Sequence changes in a minibinder against a Caballeronia ferredoxin subunit

The target was the non-heme iron oxygenase ferredoxin subunit from Caballeronia.

Target sequence: MDEQWQSVGRIDQIAEDAPIEFKGRGVEVGVFKVGESLYAIENVCPHAYALLTQGFVDGDTVECPLHEAVFHIPTGKCLKEPGGRDLKMYAVRLAGEEIQIKVE

Starting binder sequence: GFSRRELLTIQAALKAKIKVTVLKMRRVRREIPVGYHETPEYKALAADYLAYQASLRVVDELLAA

In silico complex, binder last:
Amino acid sequence: MDEQWQSVGRIDQIAEDAPIEFKGRGVEVGVFKVGESLYAIENVCPHAYALLTQGFVDGDTVECPLHEAVFHIPTGKCLKEPGGRDLKMYAVRLAGEEIQIKVE
Amino acid sequence: GFSRRELLTIQAALKAKIKVTVLKMRRVRREIPVGYHETPEYKALAADYLAYQASLRVVDELLAA
């Protein structure tokens, strides 16, 4: 029934300084914890192949490790060029202690 | 070409190299919070990061085939 929901890890594996990387079903997604909320965003920076989960998280923003591009984690909005465009957002949920994202 | 066992070994090595590179990048940014990306040390780390990531993508594609 829920074949679109993909397991990405367990809730005790994620922290504000330890996001989770997912690569599968043709997508790369980063799952971030901001306060008590989880957000799943496109993990590859649009202007260069760099993973945002390997960048610099500051509150609810993440900076690309290669350039000064900054993105708002809760919305995927590009806050600082040269980010190029906004990031795709994915639905995320907890099923018990398992973190899941919805991949179409 | 490389066997699957060799590809898995190379993949693990590339992931380890990326992890070390990211830790060093985080250290440089912490020490030089403004302008870190323009330092020679960070530019070298960024070049290493890109090279390791490109190699890892190739290895991952071979393992998926």
């Amino acid at each position: 029934m829920d074949e679109q929901w993909q397991s990405v890890g367990r809730i005790d594996q994620i922290a504000e300084d330890a996001p989770i990387e997912f690569k599968g079903r043709g997508v790369e997604v980063g799952v971030f914890k901001v306060g008590e909320s989880l957000y799943a965003i496109e993990n590859v920076c649009p202007h260069a192949y760099a993973l945002l989960t390997q960048g610099f998280v500051d509150g609810d923003t993440v900076e690309c490790p290669l350039h000064e591009a900054v993105f708002h984690i809760p919305t995927g909005k590009c806050l600082k060029e040269p980010g190029g465009r906004d990031l795709k957002m994915y639905a995320v949920r907890l099923a018990g202690e398992e973190i899941q994202i919805k991949v179409e | 070409g490389f066997s699957r066992r060799e590809l898995l070994t190379i993949q693990a090595a590339l992931k380890a190299k990326i992890k070390v590179t990211v830790l060093k990048m985080r250290r440089v940014r912490r020490e030089i919070p403004v302008g870190y990306h323009e330092t020679p040390e960070y530019k070298a780390l960024a070049a290493d990061y890109l090279a390791y990531q490109a190699s890892l993508r190739v290895v991952d594609e071979l393992l998926a085939a």

All structures were computed rather than measured, so every effect on binding is a prediction drawn from models.

Trial 1. Arg26Lys/Arg29Lys/His37Arg/Asp60Glu, made in the starting binder, ranked better and became the baseline. In the binder's loop, His37 had reached only target Glu68. Arg37 formed a salt bridge with target Glu63, hydrogen-bonded to the target backbone from Cys64 through His67, and lay against His67 and Glu68. Arginine's long side chain and multiple hydrogen-bond donors suit such an acidic loop with exposed backbone. On binder helix 1, both lysines stayed against target Phe56, but position 26 lost its hydrogen bond to the target's Gly55 backbone and position 29 its salt bridge with Glu63. On helix 2, Glu60 preserved the salt bridge with target Lys23. Arg37 was the likeliest source of the gain, although it was not tested alone.

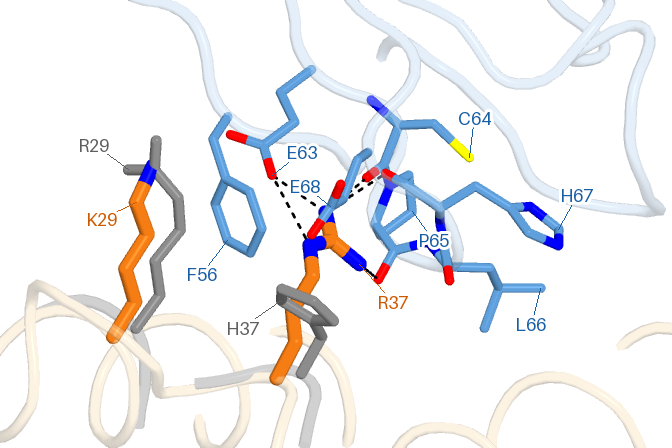
His37Arg and Arg29Lys beside target Phe56 and Glu63 through Glu68, with old side chains in gray, new ones in orange and target residues in blue. Only one of the repeated predictions is pictured each time, with dashes for its possible hydrogen bonds; the text follows the consensus of the predictions, so the two can differ.

Trial 2. Val22Ser/Lys26Ser/Lys29Asn/Arg37Val ranked far worse than the baseline and was discarded. The variant could not be placed reliably on the target, so its contacts were unknown. In the baseline, binder Val22 rested on target Gln54, the two lysines on target Phe56, and Arg37 on the target's acidic loop. The mutations put small polar side chains along helix 1 and a short, uncharged one at position 37, probably weakening both regions at once.

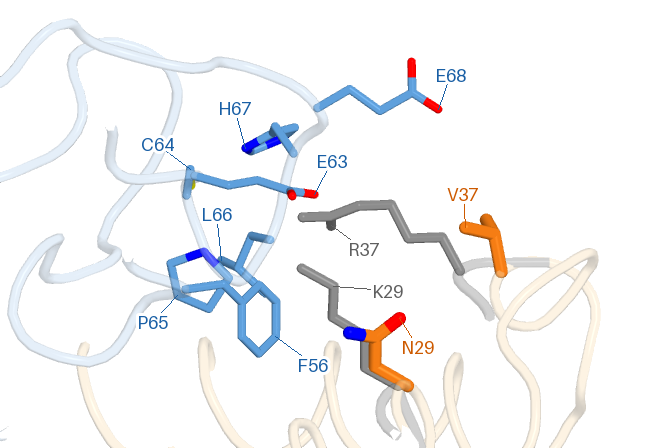
Arg37Val and Lys29Asn, overlaid on the earlier design's pose, near target Phe56 and Glu63 through Glu68.

Trial 3. Lys29Val/Ala46Trp was predicted to destabilize the complex severely and was not kept. Again, no dependable binding geometry emerged. Binder Lys29 had lain against target Phe56, while Ala46 on helix 2 had only grazed target Leu66. Valine is shorter than lysine and less favorable in a helix, and tryptophan may have been too large for the space around position 46. Either mutation could have been responsible.

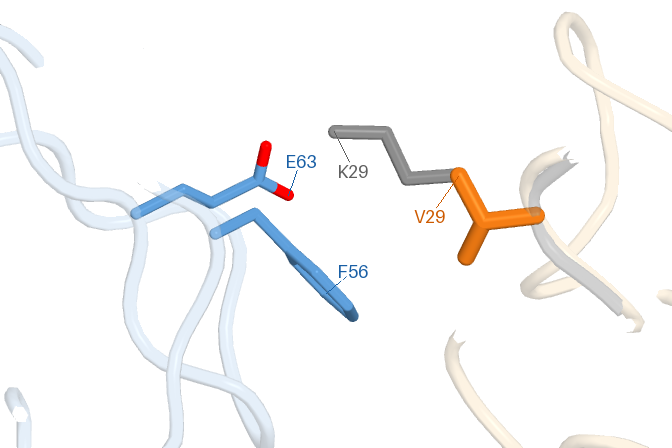
Lys29Val, superimposed on the earlier design's pose, with target Phe56 and Glu63.

Trial 4. Arg57Leu left the ranking essentially unchanged, and the baseline retained arginine. This helix 2 residue packed against the target's Tyr49 both before and after the mutation. Since leucine served about as well, the contact appeared to rely on aliphatic surface more than on positive charge.

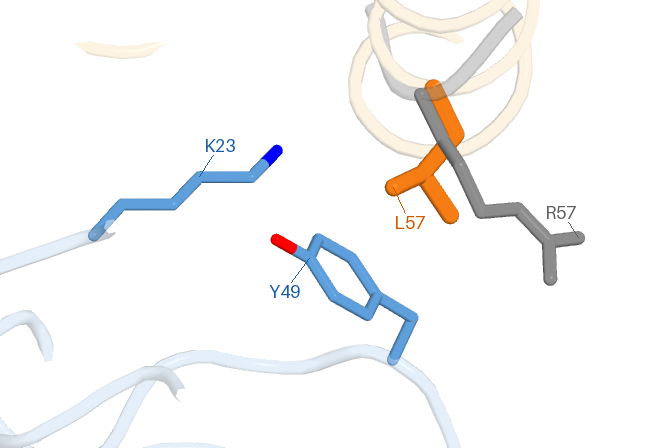
Arg57Leu with target Lys23 and Tyr49.

Trial 5. With Ile18Val, no appreciable change in affinity was expected, and the mutation was not adopted. Both side chains, on binder helix 1, made only marginal contact with target Gln54. Removing a methyl group at the edge of the interface apparently mattered little.

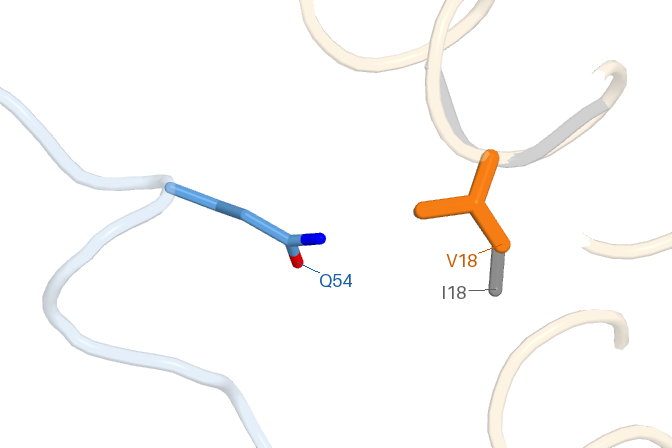
Ile18Val next to target Gln54.

Trial 6. The Tyr49Met variant of the binder was predicted to bind much more weakly and was rejected. The binder's Tyr49, on helix 2, had packed against target Ala50, Gln54, Pro65 and Leu66, and had hydrogen-bonded to Gln54 and the Leu51 backbone. Met49 kept only the Leu66 contact. Binder Arg37 also lost its hydrogen bond to the target's Leu66 backbone, and new packing between binder Gln53 and target Leu51 did not compensate. This single mutation marked the tyrosine as an anchor, probably because it combined a broad ring with a hydroxyl group, and methionine offers neither.

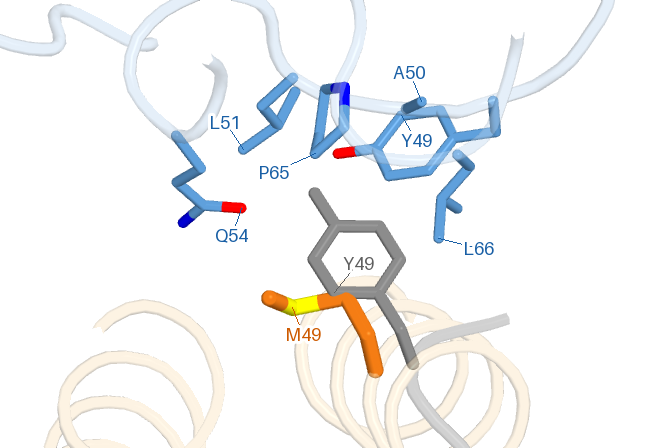
Binder Tyr49Met among target Tyr49, Ala50, Leu51, Gln54, Pro65 and Leu66.

Trial 7. Ile18Phe/Val22Phe/Lys29Arg/Arg37Ser was expected to reduce affinity sharply, so the baseline stood. Both new phenylalanines packed on target Gln54, and Arg29 regained the salt bridge with target Glu63. Ser37, however, engaged only target Glu68, giving up arginine's salt bridge and its bonds to the target's Cys64–His67 backbone. Elsewhere, binder Tyr36 gained packing on target Glu63 and Glu68, binder Tyr42 shifted its packing from target Phe56 to Pro65, and binder Glu60 lost its salt bridge with target Lys23. The added contacts may have been a poor exchange for those of Arg37, though the bulkier helix 1 could also have disturbed the fit.

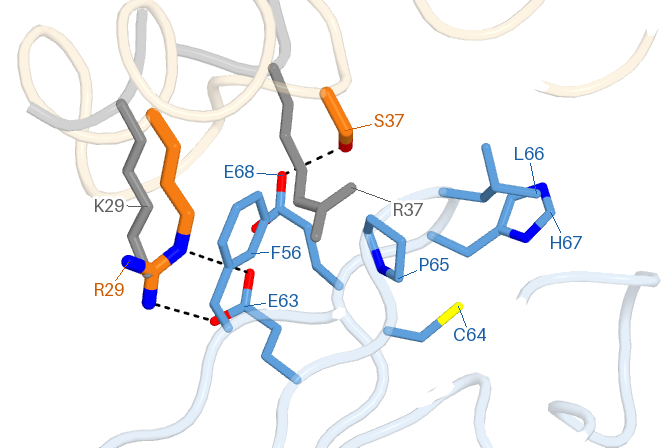
Arg37Ser and Lys29Arg with target Phe56 and the Glu63–Glu68 segment.

Trial 8. Tyr36Phe/Gln53His was predicted to stabilize the complex, and both mutations were carried forward. In the binder's loop, Phe36 stayed against target Phe56 but lacked the hydroxyl that had bonded to target Glu63. On helix 2, His53 maintained glutamine's hydrogen bond to target Gln54 and added packing against the target's Tyr49 and Leu51. A flat ring that can also hydrogen-bond fits this partly polar patch and offered a plausible explanation, but the two mutations were not separated.

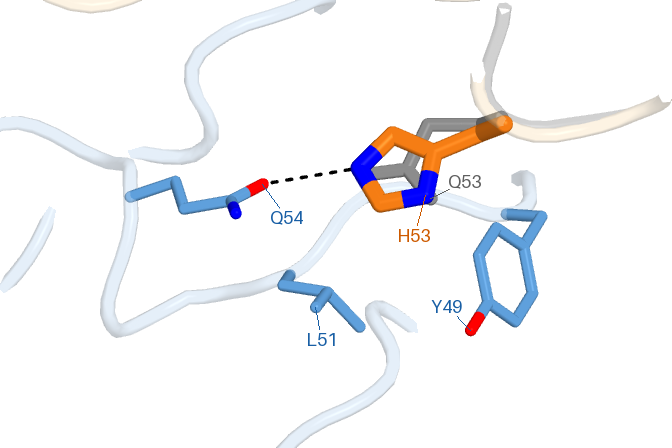
Gln53His with target Tyr49, Leu51 and Gln54.

Trial 9. Met25Phe/Lys29Met ranked far below the baseline and was dropped. On helix 1, Phe25 kept methionine's contact with target Pro65 and extended onto target Phe56, which Met29 also continued to touch. Binder Tyr42, meanwhile, lost its packing on Phe56. The rigid new ring may have competed with Tyr42 for that surface, although a contribution from Met29 could not be excluded.

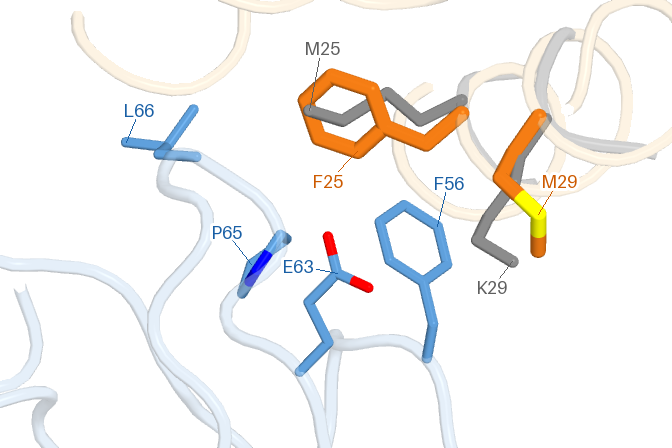
Met25Phe and Lys29Met near target Phe56, Glu63, Pro65 and Leu66.

Trial 10. Leu50Thr was expected to enhance affinity, and this variant became the baseline. Leu50, on binder helix 2, had packed against target Leu66, whereas the smaller, more polar threonine only brushed it. No new contact appeared, so the contacts did not explain the gain. A large hydrophobic side chain was evidently not needed here in the models.

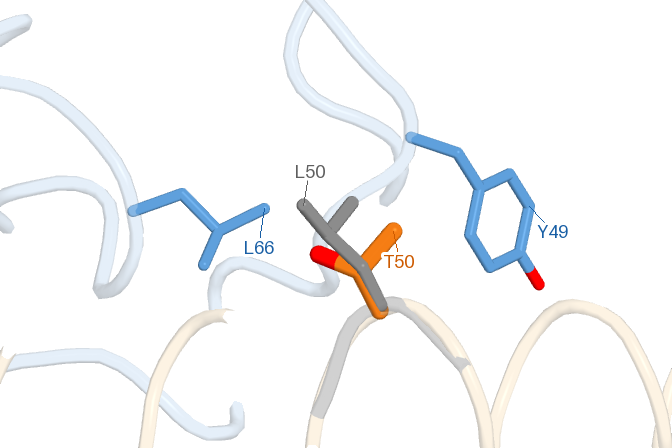
Leu50Thr with target Tyr49 and Leu66.

Trial 11. Arg37His/His53Gln, which restored two starting residues, ranked worse and was not retained. Binder His37 still lay against target His67 and Glu68 and hydrogen-bonded to Glu63 and the His67 backbone. Being shorter and mostly uncharged, it did not reproduce the salt bridge or the bonds to the target's Cys64–Leu66 backbone. Binder Gln53 kept its contacts with target Tyr49 and Gln54 but lost Leu51, and binder Met25 came away from target Pro65. The result was consistent with the proposed roles of Arg37 and His53, without showing which mattered more.

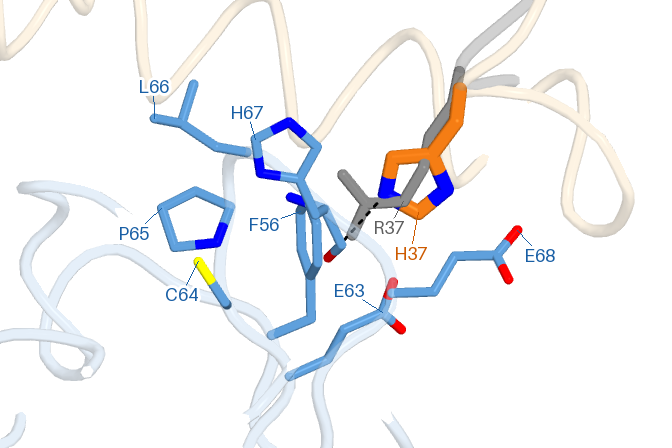
Arg37His beside target Phe56 and Glu63 through Glu68.

Trial 12. Met25Ala/Arg37His/Tyr42Trp/Glu60Leu was predicted to bind far more weakly than the baseline and was set aside. Binder Ala25 no longer reached target Pro65 and only skimmed Phe56, while His37 contacted Glu68 alone. On helix 2, Trp42 covered target Phe56, Pro65 and Leu66 but lost tyrosine's hydrogen bond to the Pro65 backbone. Leu60 could not form a salt bridge and hardly met target Lys23. Binder Lys29 picked up a salt bridge with target Glu63, but this and the broader tryptophan packing apparently did not offset the losses.

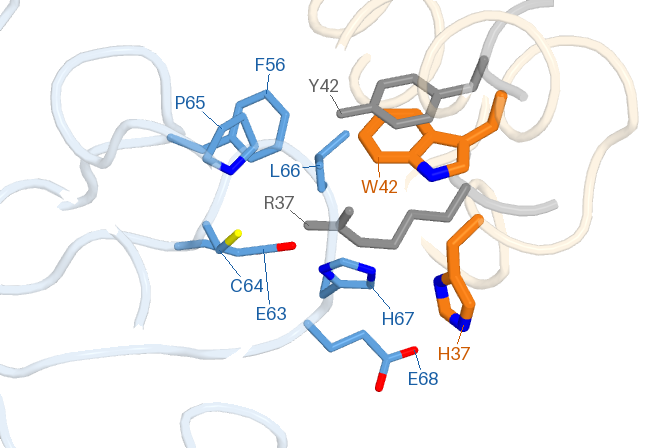
Arg37His and Tyr42Trp with target Phe56 and the stretch from Glu63 to Glu68.

Trial 13. For Lys29Gln, the ranking was about level with the baseline, which kept lysine. Glutamine packed on target Phe56 as lysine had, suggesting that the methylene groups supplied the contact and the charge was dispensable. Loss of that charge was therefore unlikely to explain trials 2, 3 and 9 by itself.

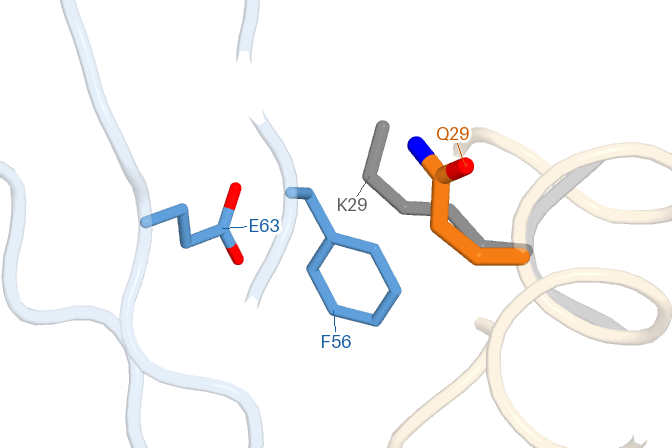
Lys29Gln near target Phe56 and Glu63.

Trial 14. Met25Val/Tyr42Trp was predicted to destabilize the complex and was not carried forward. Binder Val25 touched target Phe56 in place of Pro65. Trp42 packed only on target Leu66, losing both the Phe56 contact and the hydrogen bond to the Pro65 backbone, and binder Arg37 lost its own bond to that backbone. As in trial 12, tryptophan did not reproduce tyrosine's hydrogen bond. Weaker engagement of Pro65, to which either mutation may have contributed, was a likely cause.

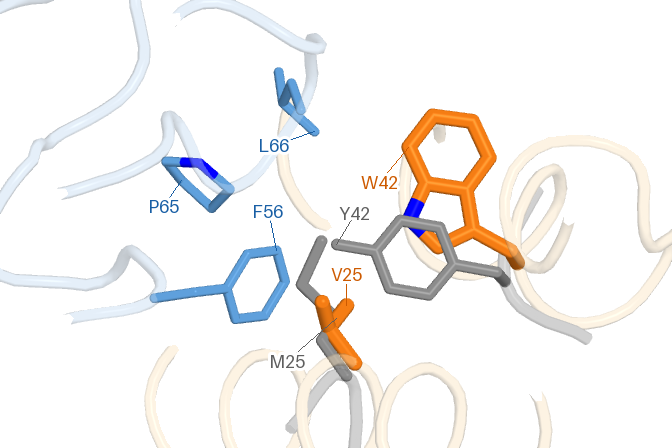
Tyr42Trp and Met25Val around target Phe56, Pro65 and Leu66.

Trial 15. A large reduction in affinity was expected for Arg37Ala/His53Ser, and the baseline was left as it was. Binder Ala37 retained only packing on target Glu68, with no side-chain group able to bond to the acidic loop. Ser53 still touched the target's Tyr49 but lost the Leu51 packing and the Gln54 hydrogen bond. Binder Lys29 paired with target Glu63 and binder Phe36 gained contact with target Glu68, yet the variant fared poorly. The larger decline than in trial 11 suggested that these very short side chains preserved less of the interface than histidine and glutamine had.

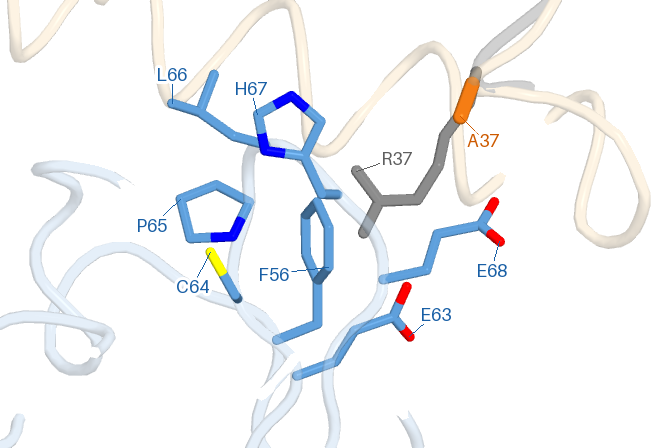
Arg37Ala with target Phe56 and Glu63 through Glu68.

Trial 16. Tyr42Gln/Arg57Phe ranked much worse and was discarded. Neither new side chain held a persistent contact, so position 42 lost target Phe56 and the Pro65 backbone, and position 57 lost the target's Tyr49. The disruption extended to the binder's loop, where Phe36 left target Phe56 and Arg37 lost its bonds to target Glu63 and the Cys64 backbone. Binder Lys29 again took up Glu63. Tyr42 may have helped to position the loop, although Phe57 could have shared responsibility for the decline.

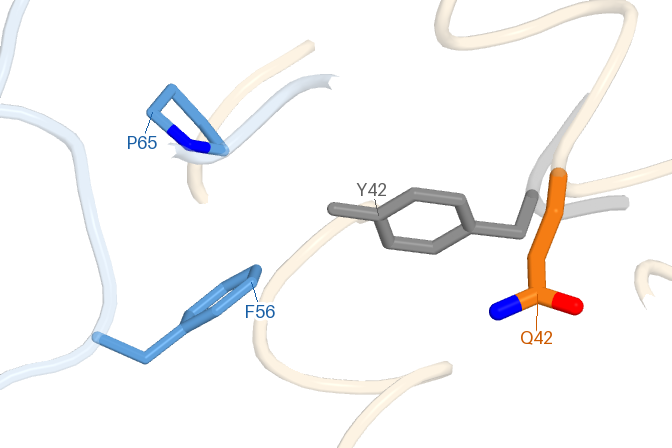
Tyr42Gln beside target Phe56 and Pro65.

The best design overall was the baseline from trial 10, which carried Arg26Lys/Arg29Lys/Tyr36Phe/His37Arg/Leu50Thr/Gln53His/Asp60Glu. It ranked far better than the starting binder, and its interface was modeled with confidence.

Final binder sequence: GFSRRELLTIQAALKAKIKVTVLKMKRVKREIPVGFRETPEYKALAADYTAYHASLRVVEELLAA

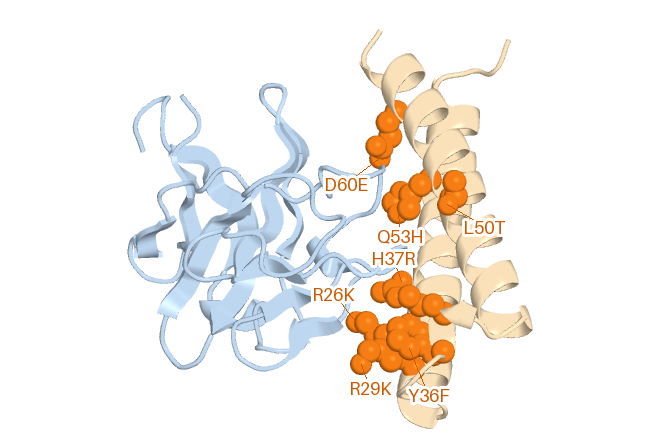
The whole final complex, with the target in pale blue, the binder in pale orange and side chains that differ from the start as orange spheres.

Against this target, the predictions favored a binder anchored by Tyr49, whose ring and hydroxyl suited the surface formed by target Ala50, Leu51, Gln54, Pro65 and Leu66. They also favored a long, positively charged hydrogen-bond donor, arginine, at binder position 37, facing target Glu63 through Glu68. Binder Tyr42 linked target Phe56 to the Pro65 backbone, and binder His53 supplied a polar ring against target Tyr49, Leu51 and Gln54. Supporting contacts came from binder Val22 on target Gln54, flexible Met25 on Pro65, Lys26, Lys29 and Phe36 on Phe56, and acidic Glu60 opposite Lys23. Apart from the Tyr49 anchor, the evidence for these preferences came from combined mutations or modeled contacts. Single mutations favored threonine over leucine at binder position 50 and showed tolerance for Val18, Gln29 and Leu57.

The predictions argued against replacing binder Tyr49 with methionine and, less directly, against shortening Arg37 or His53 or replacing Met25 or Tyr42. Variants that introduced large aromatic residues at binder positions 18, 22, 25, 42, 46 or 57 all ranked worse, though always alongside other changes. Extra packing, or a salt bridge from position 29, did not rescue designs that had lost hydrogen bonds to the backbone of the target's Cys64–His67 loop.